# Minibinder substitutions against a universal stress protein

The target was a universal stress protein from a Planctomycetaceae bacterium.

Target sequence: MINMRRILLPTDFSHFSQPAVLFACGLVDKFHAELHVLHVEEDLRDLLPDFGMGIDLQPFREAWTQSHDKREVEILARLSDVLDHEWKQGKQTTIAAKNGKPDLEITQYANEHEIDLIVMGTHGRTGLSHAMIGSVAEKIIRMAPCPVMTIRAGEHQFEMP

Starting binder: MKEEERKEYFEDFKDFLITQLEFYTKSGKEYVEFDESKEEFEVNEDGNLVLKYPGIEVELTLK

Computed backbone of the complex, before any changes:
């Protein structure tokens, strides 16, 4: 007998993450579990190297820092729309936004919130897609404190009802 | 996790995965019948349960 109380659904808002929404919602319905929907925003300040042109990027980094609250509001709004509004009624759902490295923030969230299963999508491409799991997914699978369900779908996307 | 507990965990998930896979295949824009003969379950070299079906693959990694 599976005792599943809390499910984590990380999303990057891409179509590659959409099949996992369907599987996570099905698990919630089966086990009456809590569902946590999480997005991790990478810190752009760490991703913008000096391109060897001697350009001072400090004003850009400062603008990025100053826009944090506005970006968080936008992320939370997108998170609130990941789950069908009618389906959410009567369910225990939580949205969360974090900043940092996705693999670290997702696994830390799972540990801190006592998540019992992570359900996540990954990239899929015809021919090579089964051999090319995203590096974030590989790290989460290795580091997670709980079971991980990964869904790889082909180029054809499903539609949520 | 002990081998017996792992097997019970996988059997419970197989039933769920089949049901959810059928729903996924029928949720497209056109009538696409779910073909049970094309589903393949395996436990891979890492001990993880894998469900394979044309167009979708699901893997469950236990700790």
């Amino acid at each position: 007998m599976i005792n599943m109380r809390r499910i984590l659904l990380p999303t990057d808002f891409s179509h590659f993450s959409q099949p996992a929404v369907l599987f996570a919602c099905g698990l919630v319905d089966k086990f009456h579990a809590e569902l946590h929907v999480l997005h991790v925003e990478e810190d752009l300040r760490d991703l913008l190297p000096d391109f060897g042109m001697g350009i001072d990027l400090q004003p850009f980094r400062e603008a990025w820092t100053q826009s944090h609250d506005k970006r968080e509001v936008e992320i939370l709004a997108r998170l609130s729309d990941v789950l069908d509004h009618e389906w959410k009624q009567g369910k225990q759902t939580t949205i969360a936004a974090k900043n940092g490295k996705p693999d670290l923030e997702i696994t830390q969230y799972a540990n801190e919130h006592e998540i019992d299963l992570i359900v996540m999508g990954t990239h899929g491409r015809t021919g090579l897609s089964h051999a090319m799991i995203g590096s974030v997914a590989e790290k989460i699978i290795r580091m997670a404190p709980c079971p991980v369900m990964t869904i790889r779908a082909g180029e054809h996307q499903f539609e949520m009802p | 996790m002990k081998e017996e507990e792992r097997k019970e965990y996988f059997e419970d998930f197989k039933d769920f995965l089949i049901t959810q896979l059928e729903f996924y295949t029928k949720s497209g824009k056109e009538y696409v019948e779910f073909d049970e003969s094309k589903e393949e379950f395996e436990v891979n070299e890492d001990g993880n349960l894998v469900l394979k079906y044309p167009g979708i693959e699901v893997e469950l990694t236990l700790k």

All structures and outcomes here are computed predictions, and none comes from an assay.

## 1. F10Y, Y24F and T61I

In the starting binder, Phe10 made no lasting target contact, and Tyr24, also on the first helix, packed against target Pro19, Leu22 and Phe158. Thr61, on the third strand, touched target Ile141 and paired its backbone with Val148.

Our model suggested that these substitutions enhanced recognition of the target, and the design became the current lead. Binder Ile61 added packing against target Val148, Phe24 gave up target Phe158, and Tyr10 made no steady contact. A greasier side chain at 61 plausibly suited its nonpolar neighbours, though no substitution was tested alone.

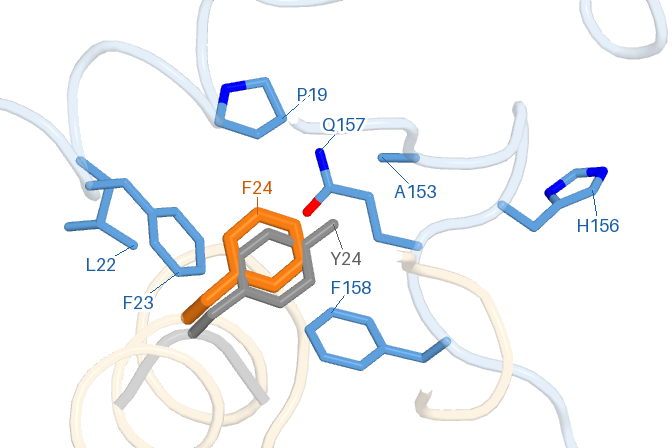
Y24F beside target Pro19, Leu22 and Phe158, with the old side chain gray, the new one orange and target residues blue. Only one of the repeated predictions is pictured each time, with dashes for its possible hydrogen bonds; the discussion ignores those that don't recur across predictions.

## 2. F16Y and F24T

Binder Phe16 lay against Gly26, Leu27 and Lys30 of a target helix, and binder Phe24 against target Pro19 and Leu22.

For this pair, the model expected binding to fall. Tyr16 hydrogen-bonded to the backbone of target Leu27 and shifted from Gly26 toward Phe31. Thr24 touched target Leu22, Phe23 and Phe158. Polar hydroxyls may have been poor company for this largely nonpolar surface.

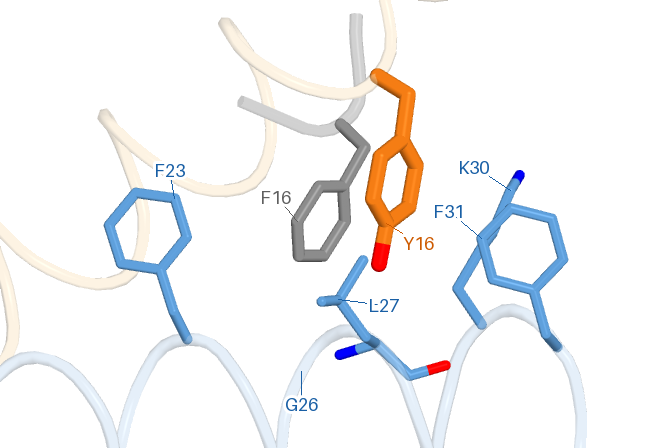
F16Y beside target Gly26, Leu27, Lys30 and Phe31.

## 3. L17V, E57R and K63M

Binder Leu17 touched target Phe23 and Met149, and Glu57 formed a salt bridge with target Arg152. The binder's terminal Lys63 hydrogen-bonded to the backbone of target Ile141 and Arg142.

Against the current lead, predicted binding was far worse. The shorter Val17 lost target Met149, Arg57 kept backbone pairing without the salt bridge, and Met63 packed on target Pro145, Cys146 and Pro147. Methionine has no amine to donate lysine's hydrogen bonds, which may have contributed.

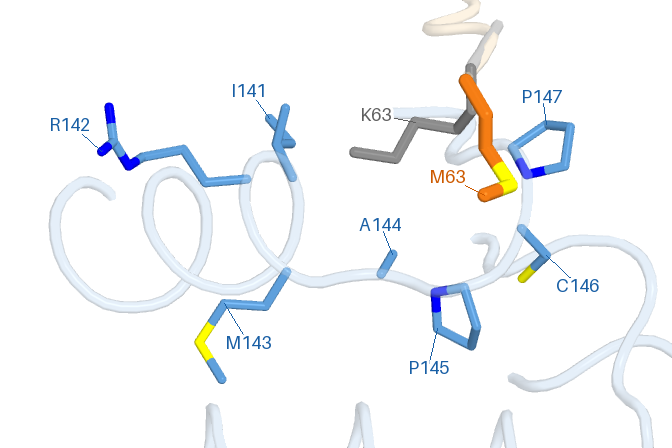
K63M beside target Ile141, Arg142 and the loop around Cys146.

## 4. T25V and I61V

Binder Thr25 rested on target Phe158, and Ile61 on target Ile141 and Val148.

Our model suggested that these substitutions hindered recognition. Val25 only grazed target Phe158. Val61 kept its backbone bond to target Val148 but no longer packed against it, so valine was probably too short.

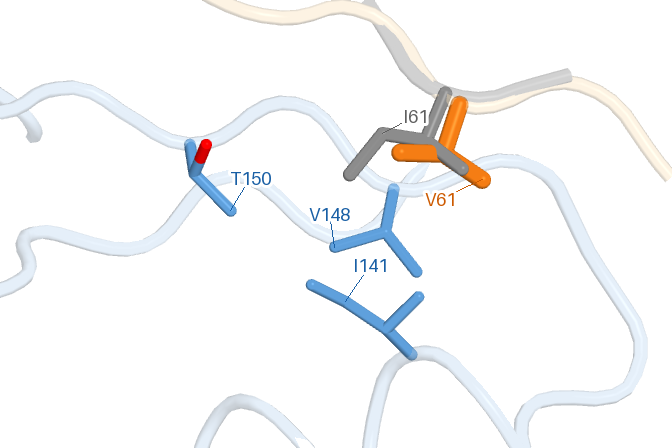
I61V beside target Ile141, Val148 and Thr150.

## 5. E5Y and Y9F

Early in the binder's first helix, Glu5 had no regular target partner, while Tyr9 touched target Ile2 and Pro147.

The model expected binding to drop. Tyr5 found no partner either, Phe9 retained only target Ile2, and binder Glu8 and Asp12 lost their contacts with Ile2. The hydroxyl of Tyr9 may have helped seat this end of the helix.

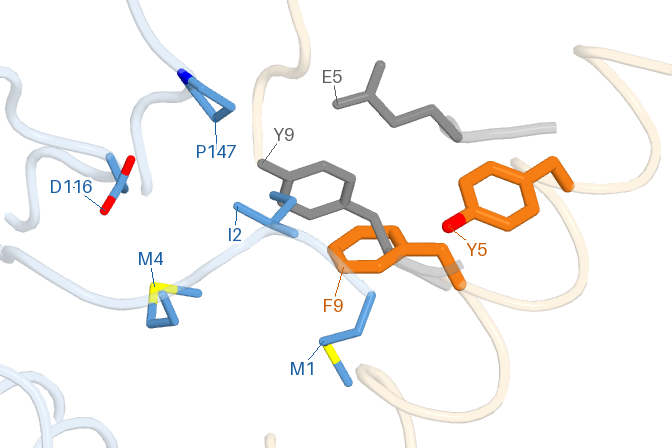
Y9F and E5Y, with target Met1, Ile2 and Pro147.

## 6. D12A and F23K

Binder Asp12 touched target Met1 and Ile2 and hydrogen-bonded to the Ile2 backbone. Binder Phe23 packed against target Leu22.

This design was predicted to bind better and became the current lead. The backbone of Ala12 hydrogen-bonded to target Lys30, while Lys23 only brushed target Leu22. The contacts did not readily explain the gain, although alanine favors helices and removed a charge from beside a nonpolar patch.

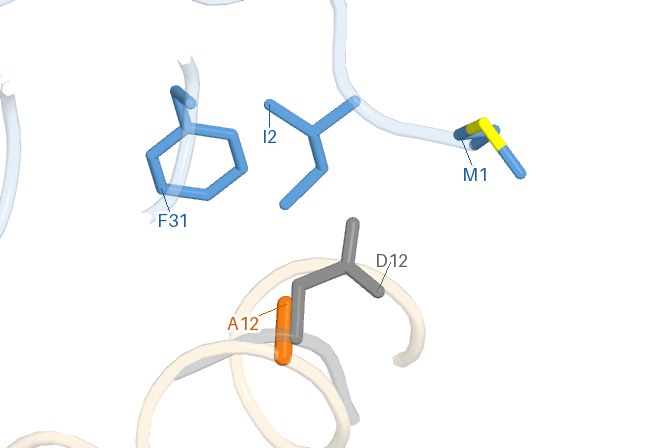
D12A beside target Met1, Ile2 and Phe31.

## 7. F16W and I61L

Binder Phe16 now covered target Phe23, Gly26, Leu27 and Lys30, while Ile61 still met target Ile141 and Val148.

Our model suggested that the pair severely hindered recognition. Trp16 additionally reached target Met149 and Leu61 reached target Thr150, but binder Phe13 lost target Leu117. The bulky indole may have crowded Phe13, and leucine favors strands less than isoleucine does.

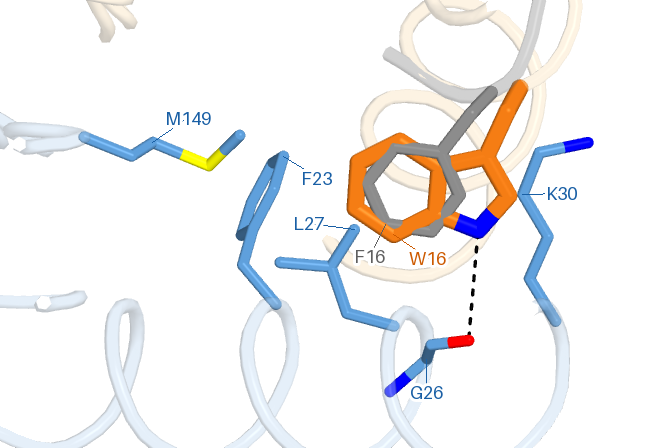
F16W beside target Phe23, Gly26, Leu27, Lys30 and Met149.

## 8. Y9R and F16M

Binder Tyr9 spanned target Ile2 and Pro147, and Phe16 lay along the target helix from Phe23 to Lys30.

For these substitutions, the model expected binding to fall sharply. Arg9 lost target Pro147. Met16 moved toward target Met4 and Phe31, keeping Leu27 but leaving Phe23, Gly26 and Lys30. A flat phenyl ring probably fitted the space above that glycine better than the alternatives did.

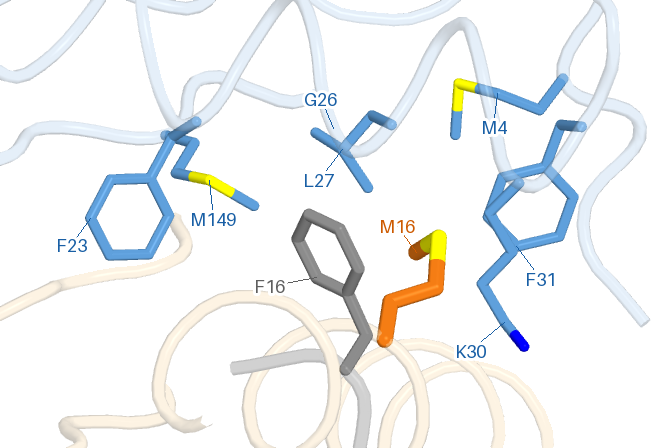
F16M beside target Met4, Phe23, Gly26, Leu27 and Phe31.

## 9. Q20I and K29I

Binder Gln20 packed on target Phe23 and hydrogen-bonded to the backbone of Leu22. Lys29, in a binder loop, formed a salt bridge with target Glu159.

Predicted binding was much worse than for the current lead. Ile20 touched target Phe23 and Gly26, while Ile29 had no stable contact. Both polar links were gone, and binder Tyr9 and Phe13 lost contacts too, suggesting that the branched Ile20 might have disturbed how the helix sat.

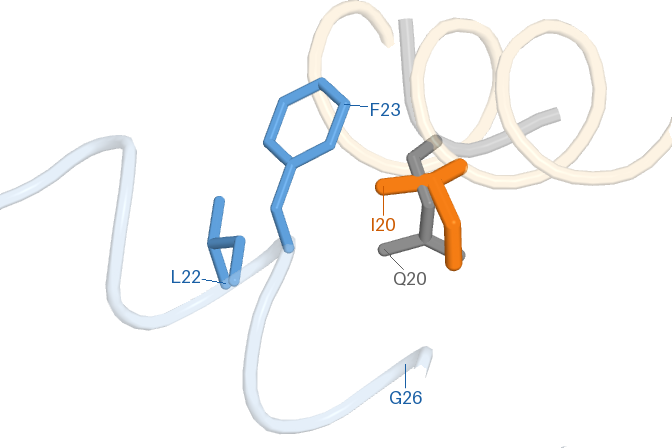
Q20I beside target Leu22, Phe23 and Gly26.

## 10. L21Y and I56L

Binder Leu21 skimmed target Phe23. Ile56, on the binder's third strand, packed against target Phe23, Ile151 and Ala153.

Our model suggested that these substitutions impaired recognition. Tyr21 made no lasting contact, and Leu56 lost target Ile151. Isoleucine's branch close to the backbone may have suited the paired strands better.

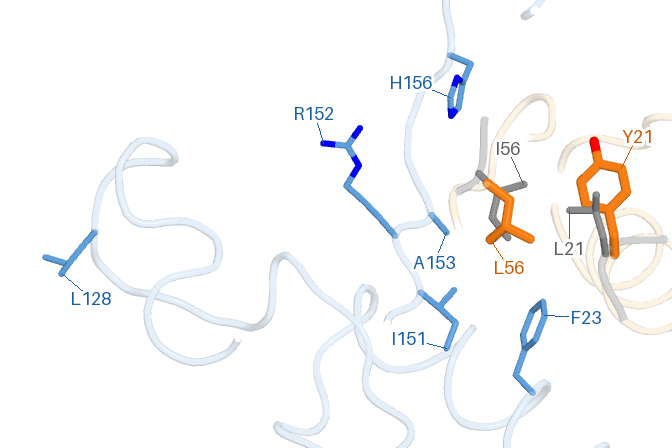
I56L and L21Y, with target Phe23, Ile151 and Ala153.

## 11. V58I and L62M

Binder Val58 sat among target Phe23, Met149 and Ile151, and Leu62 against target Pro147.

The model expected binding to decline. Both new residues kept the same partners, so their own contacts did not explain the result. Binder Tyr9 lost target Pro147 and Phe13 lost target Phe31, perhaps because the altered side chains nudged the helix.

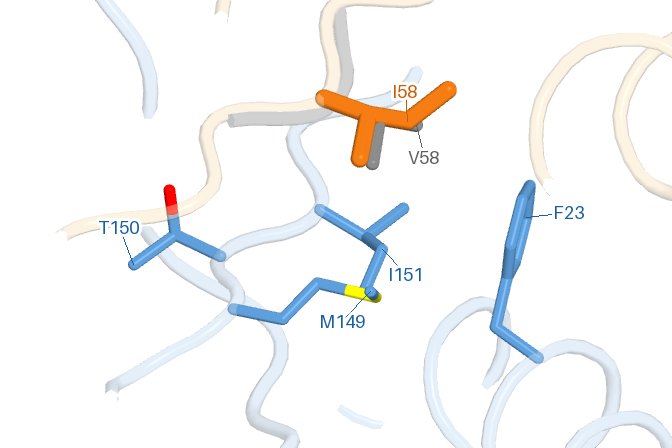
V58I beside target Phe23, Met149 and Ile151.

## 12. E8I and Q20V

Binder Glu8 touched target Ile2, and Gln20 met target Phe23 and the backbone of Leu22.

This design was predicted to bind worse than the current lead. Ile8 made only glancing contact with target Ile2. Val20 packed on target Leu22 and Phe23 without the hydrogen bond. Like isoleucine, valine branches near the backbone and may have fitted this helical position poorly.

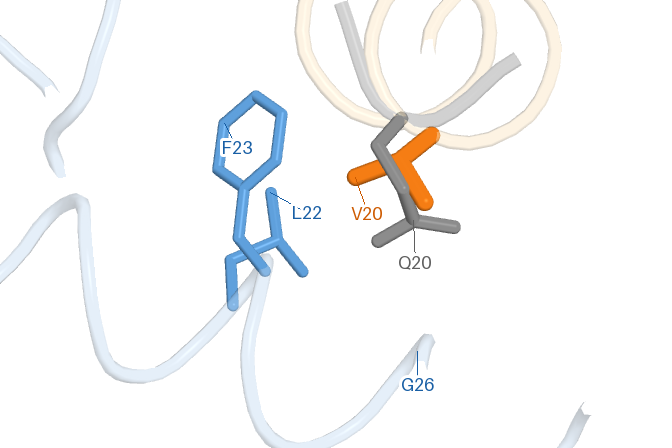
Q20V beside target Leu22, Phe23 and Gly26.

## 13. K29I and E30L

In the binder loop, Lys29 held its salt bridge to target Glu159, while Glu30 had no consistent partner.

Our model suggested that the pair enhanced recognition, making this design the current lead. Ile29 packed on target Phe158, and Leu30 on target Gln157 and Phe158. The backbones of binder Ile29 and Tyr31 paired with target Glu159 and Gln157, respectively. Binder Asp15 gained a salt bridge to target Lys30, while Gln20 lost its hydrogen bond.

The more nonpolar loop apparently gripped the target's tail like a short strand. K29I had made no such contacts in design 9, so its value probably depended on the accompanying substitution.

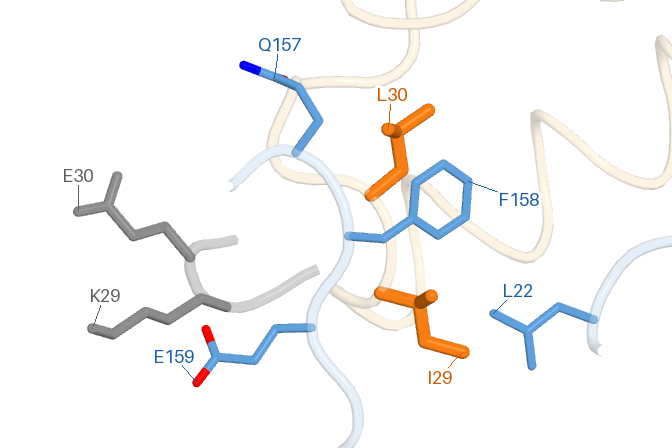
K29I and E30L beside target Gln157, Phe158 and Glu159, with the old binder laid onto the new pose.

## 14. E57Q and V58N

Binder Glu57 bound target Arg152 through both backbone and salt bridge, and Val58 was surrounded by target Phe23, Met149 and Ile151.

For this pair, the model expected binding to fall steeply, and it could not place the binder with confidence. Burying asparagine's polar amide among nonpolar residues was a likely cause, though the lost charge at 57 was not tested separately.

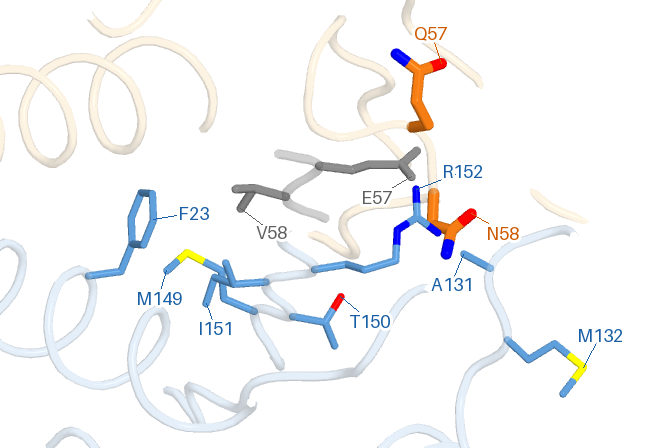
V58N and E57Q beside target Phe23, Met149, Ile151 and Arg152, with the variant laid onto the earlier design's pose.

## 15. Y31P and P54A

Binder Tyr31 packed against and hydrogen-bonded to target Gln157 and Glu159. Pro54, in another binder loop, had no settled contact.

Predicted binding was better, and this design became the current lead. Pro31 kept only packing against target Glu159, while the backbone of Ala54 hydrogen-bonded to target Gln157. Proline may have stiffened one loop while alanine freed the other to engage the tail.

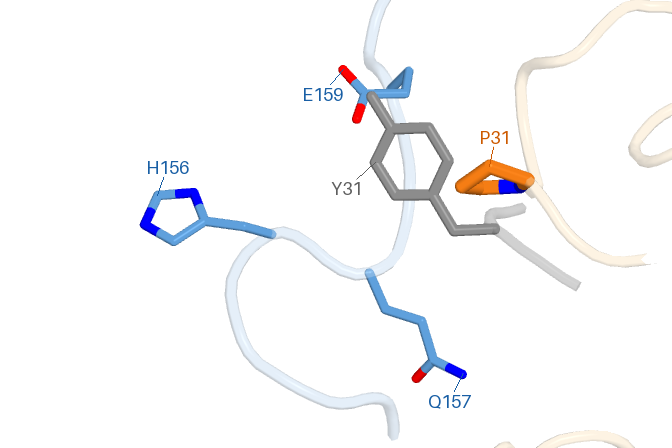
Y31P beside target His156, Gln157 and Glu159.

## 16. T19E and S27E

Neither Thr19 nor Ser27, both on the binder's first helix, touched the target steadily.

Our model suggested that these substitutions left recognition about the same, so they were not kept. Glu19 formed a salt bridge with target Lys30 as binder Asp15 lost its own, and Glu27 found no partner. One acid seemingly just replaced another.

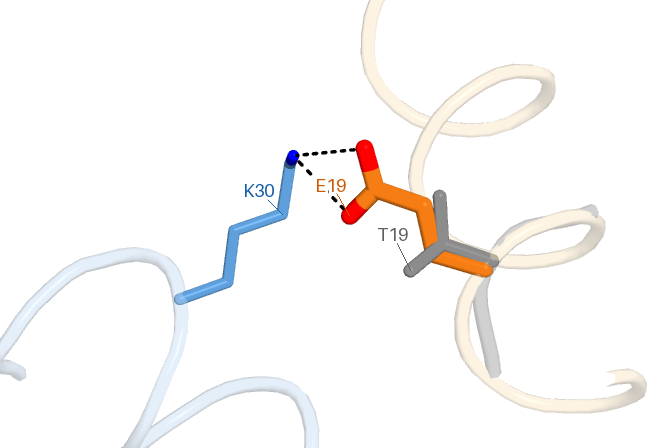
T19E beside target Lys30.

## 17. E57K and I61F

Binder Glu57 was salt-bridged to target Arg152, and Ile61 packed against target Ile141 and Val148.

The model expected binding to hold, and the current lead stayed. Lys57 lost the salt bridge but kept backbone pairing, while Phe61 added target Thr150. Either the bridge mattered little or the extra packing offset its loss. This cast doubt on charge at 57 as the main cause in designs 3 and 14.

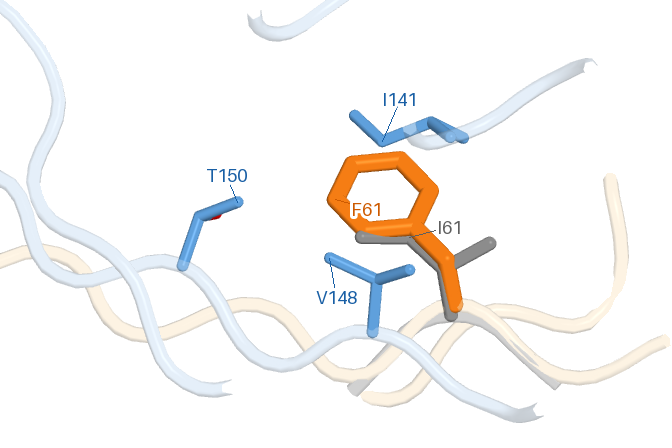
I61F beside target Ile141, Val148 and Thr150.

## 18. Q20N and L60D

Binder Gln20 by now only brushed target Leu22, Phe23 and Gly26. Leu60 lightly touched target Leu117, Pro147, Val148 and Met149.

Predicted binding was far worse than for the current lead, and no reliable pose emerged. Asp60 probably put a charge in a nonpolar pocket and may have destabilized the binder's strand, though the shorter Asn20 could also have contributed.

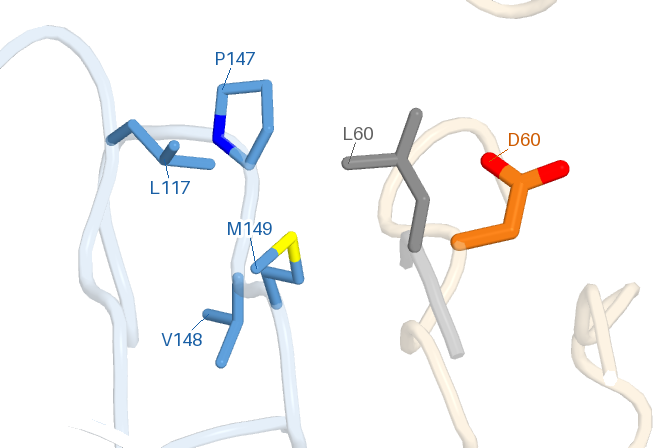
L60D beside target Leu117, Pro147, Val148 and Met149, with the variant laid onto the earlier design's pose.

## The best design and what the target favored

Design 15 was the best overall, with a confidently modelled interface and far better predicted binding than the start. It carried F10Y, D12A, F23K, Y24F, K29I, E30L, Y31P, P54A and T61I.

Final binder: MKEEERKEYYEAFKDFLITQLEKFTKSGILPVEFDESKEEFEVNEDGNLVLKYAGIEVELILK

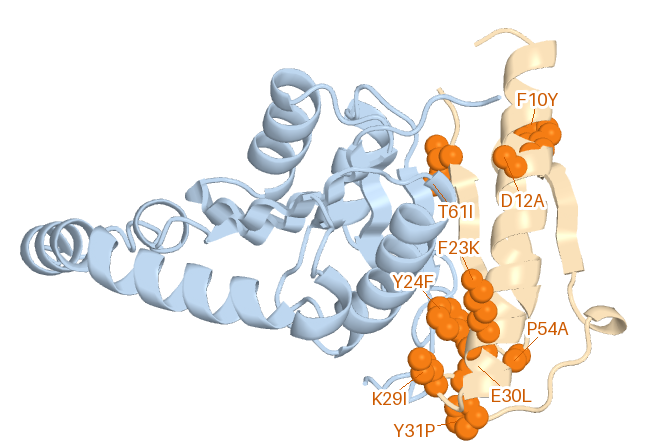
The final complex, with the target pale blue, the binder pale orange and side chains that differ from the start as orange spheres.

Because substitutions came in groups, preferences at single positions remained inferences. The predictions favored a binder strand pairing its backbone with target Val148, Thr150 and Arg152. It did best with Ile56, a small nonpolar Val58, Leu60, and isoleucine or possibly phenylalanine at 61. Binder Lys63 supplied a hydrogen bond to the backbone of target Ile141.

On the binder helix, the predictions favored Tyr9, Phe13, Phe16, Leu17 and Phe24 over the nonpolar surface formed by target Ile2, Met4, Leu22, Phe23, Leu27 and Met149, with glutamine retained at 20. In the following binder loop, they favored nonpolar residues at 29 and 30 against target Phe158.

The predictions argued against polar or charged residues at binder positions 58 and 60, replacing Phe16, branching near the backbone at 20, and shortening Ile61. A second acid near target Lys30 brought no predicted gain.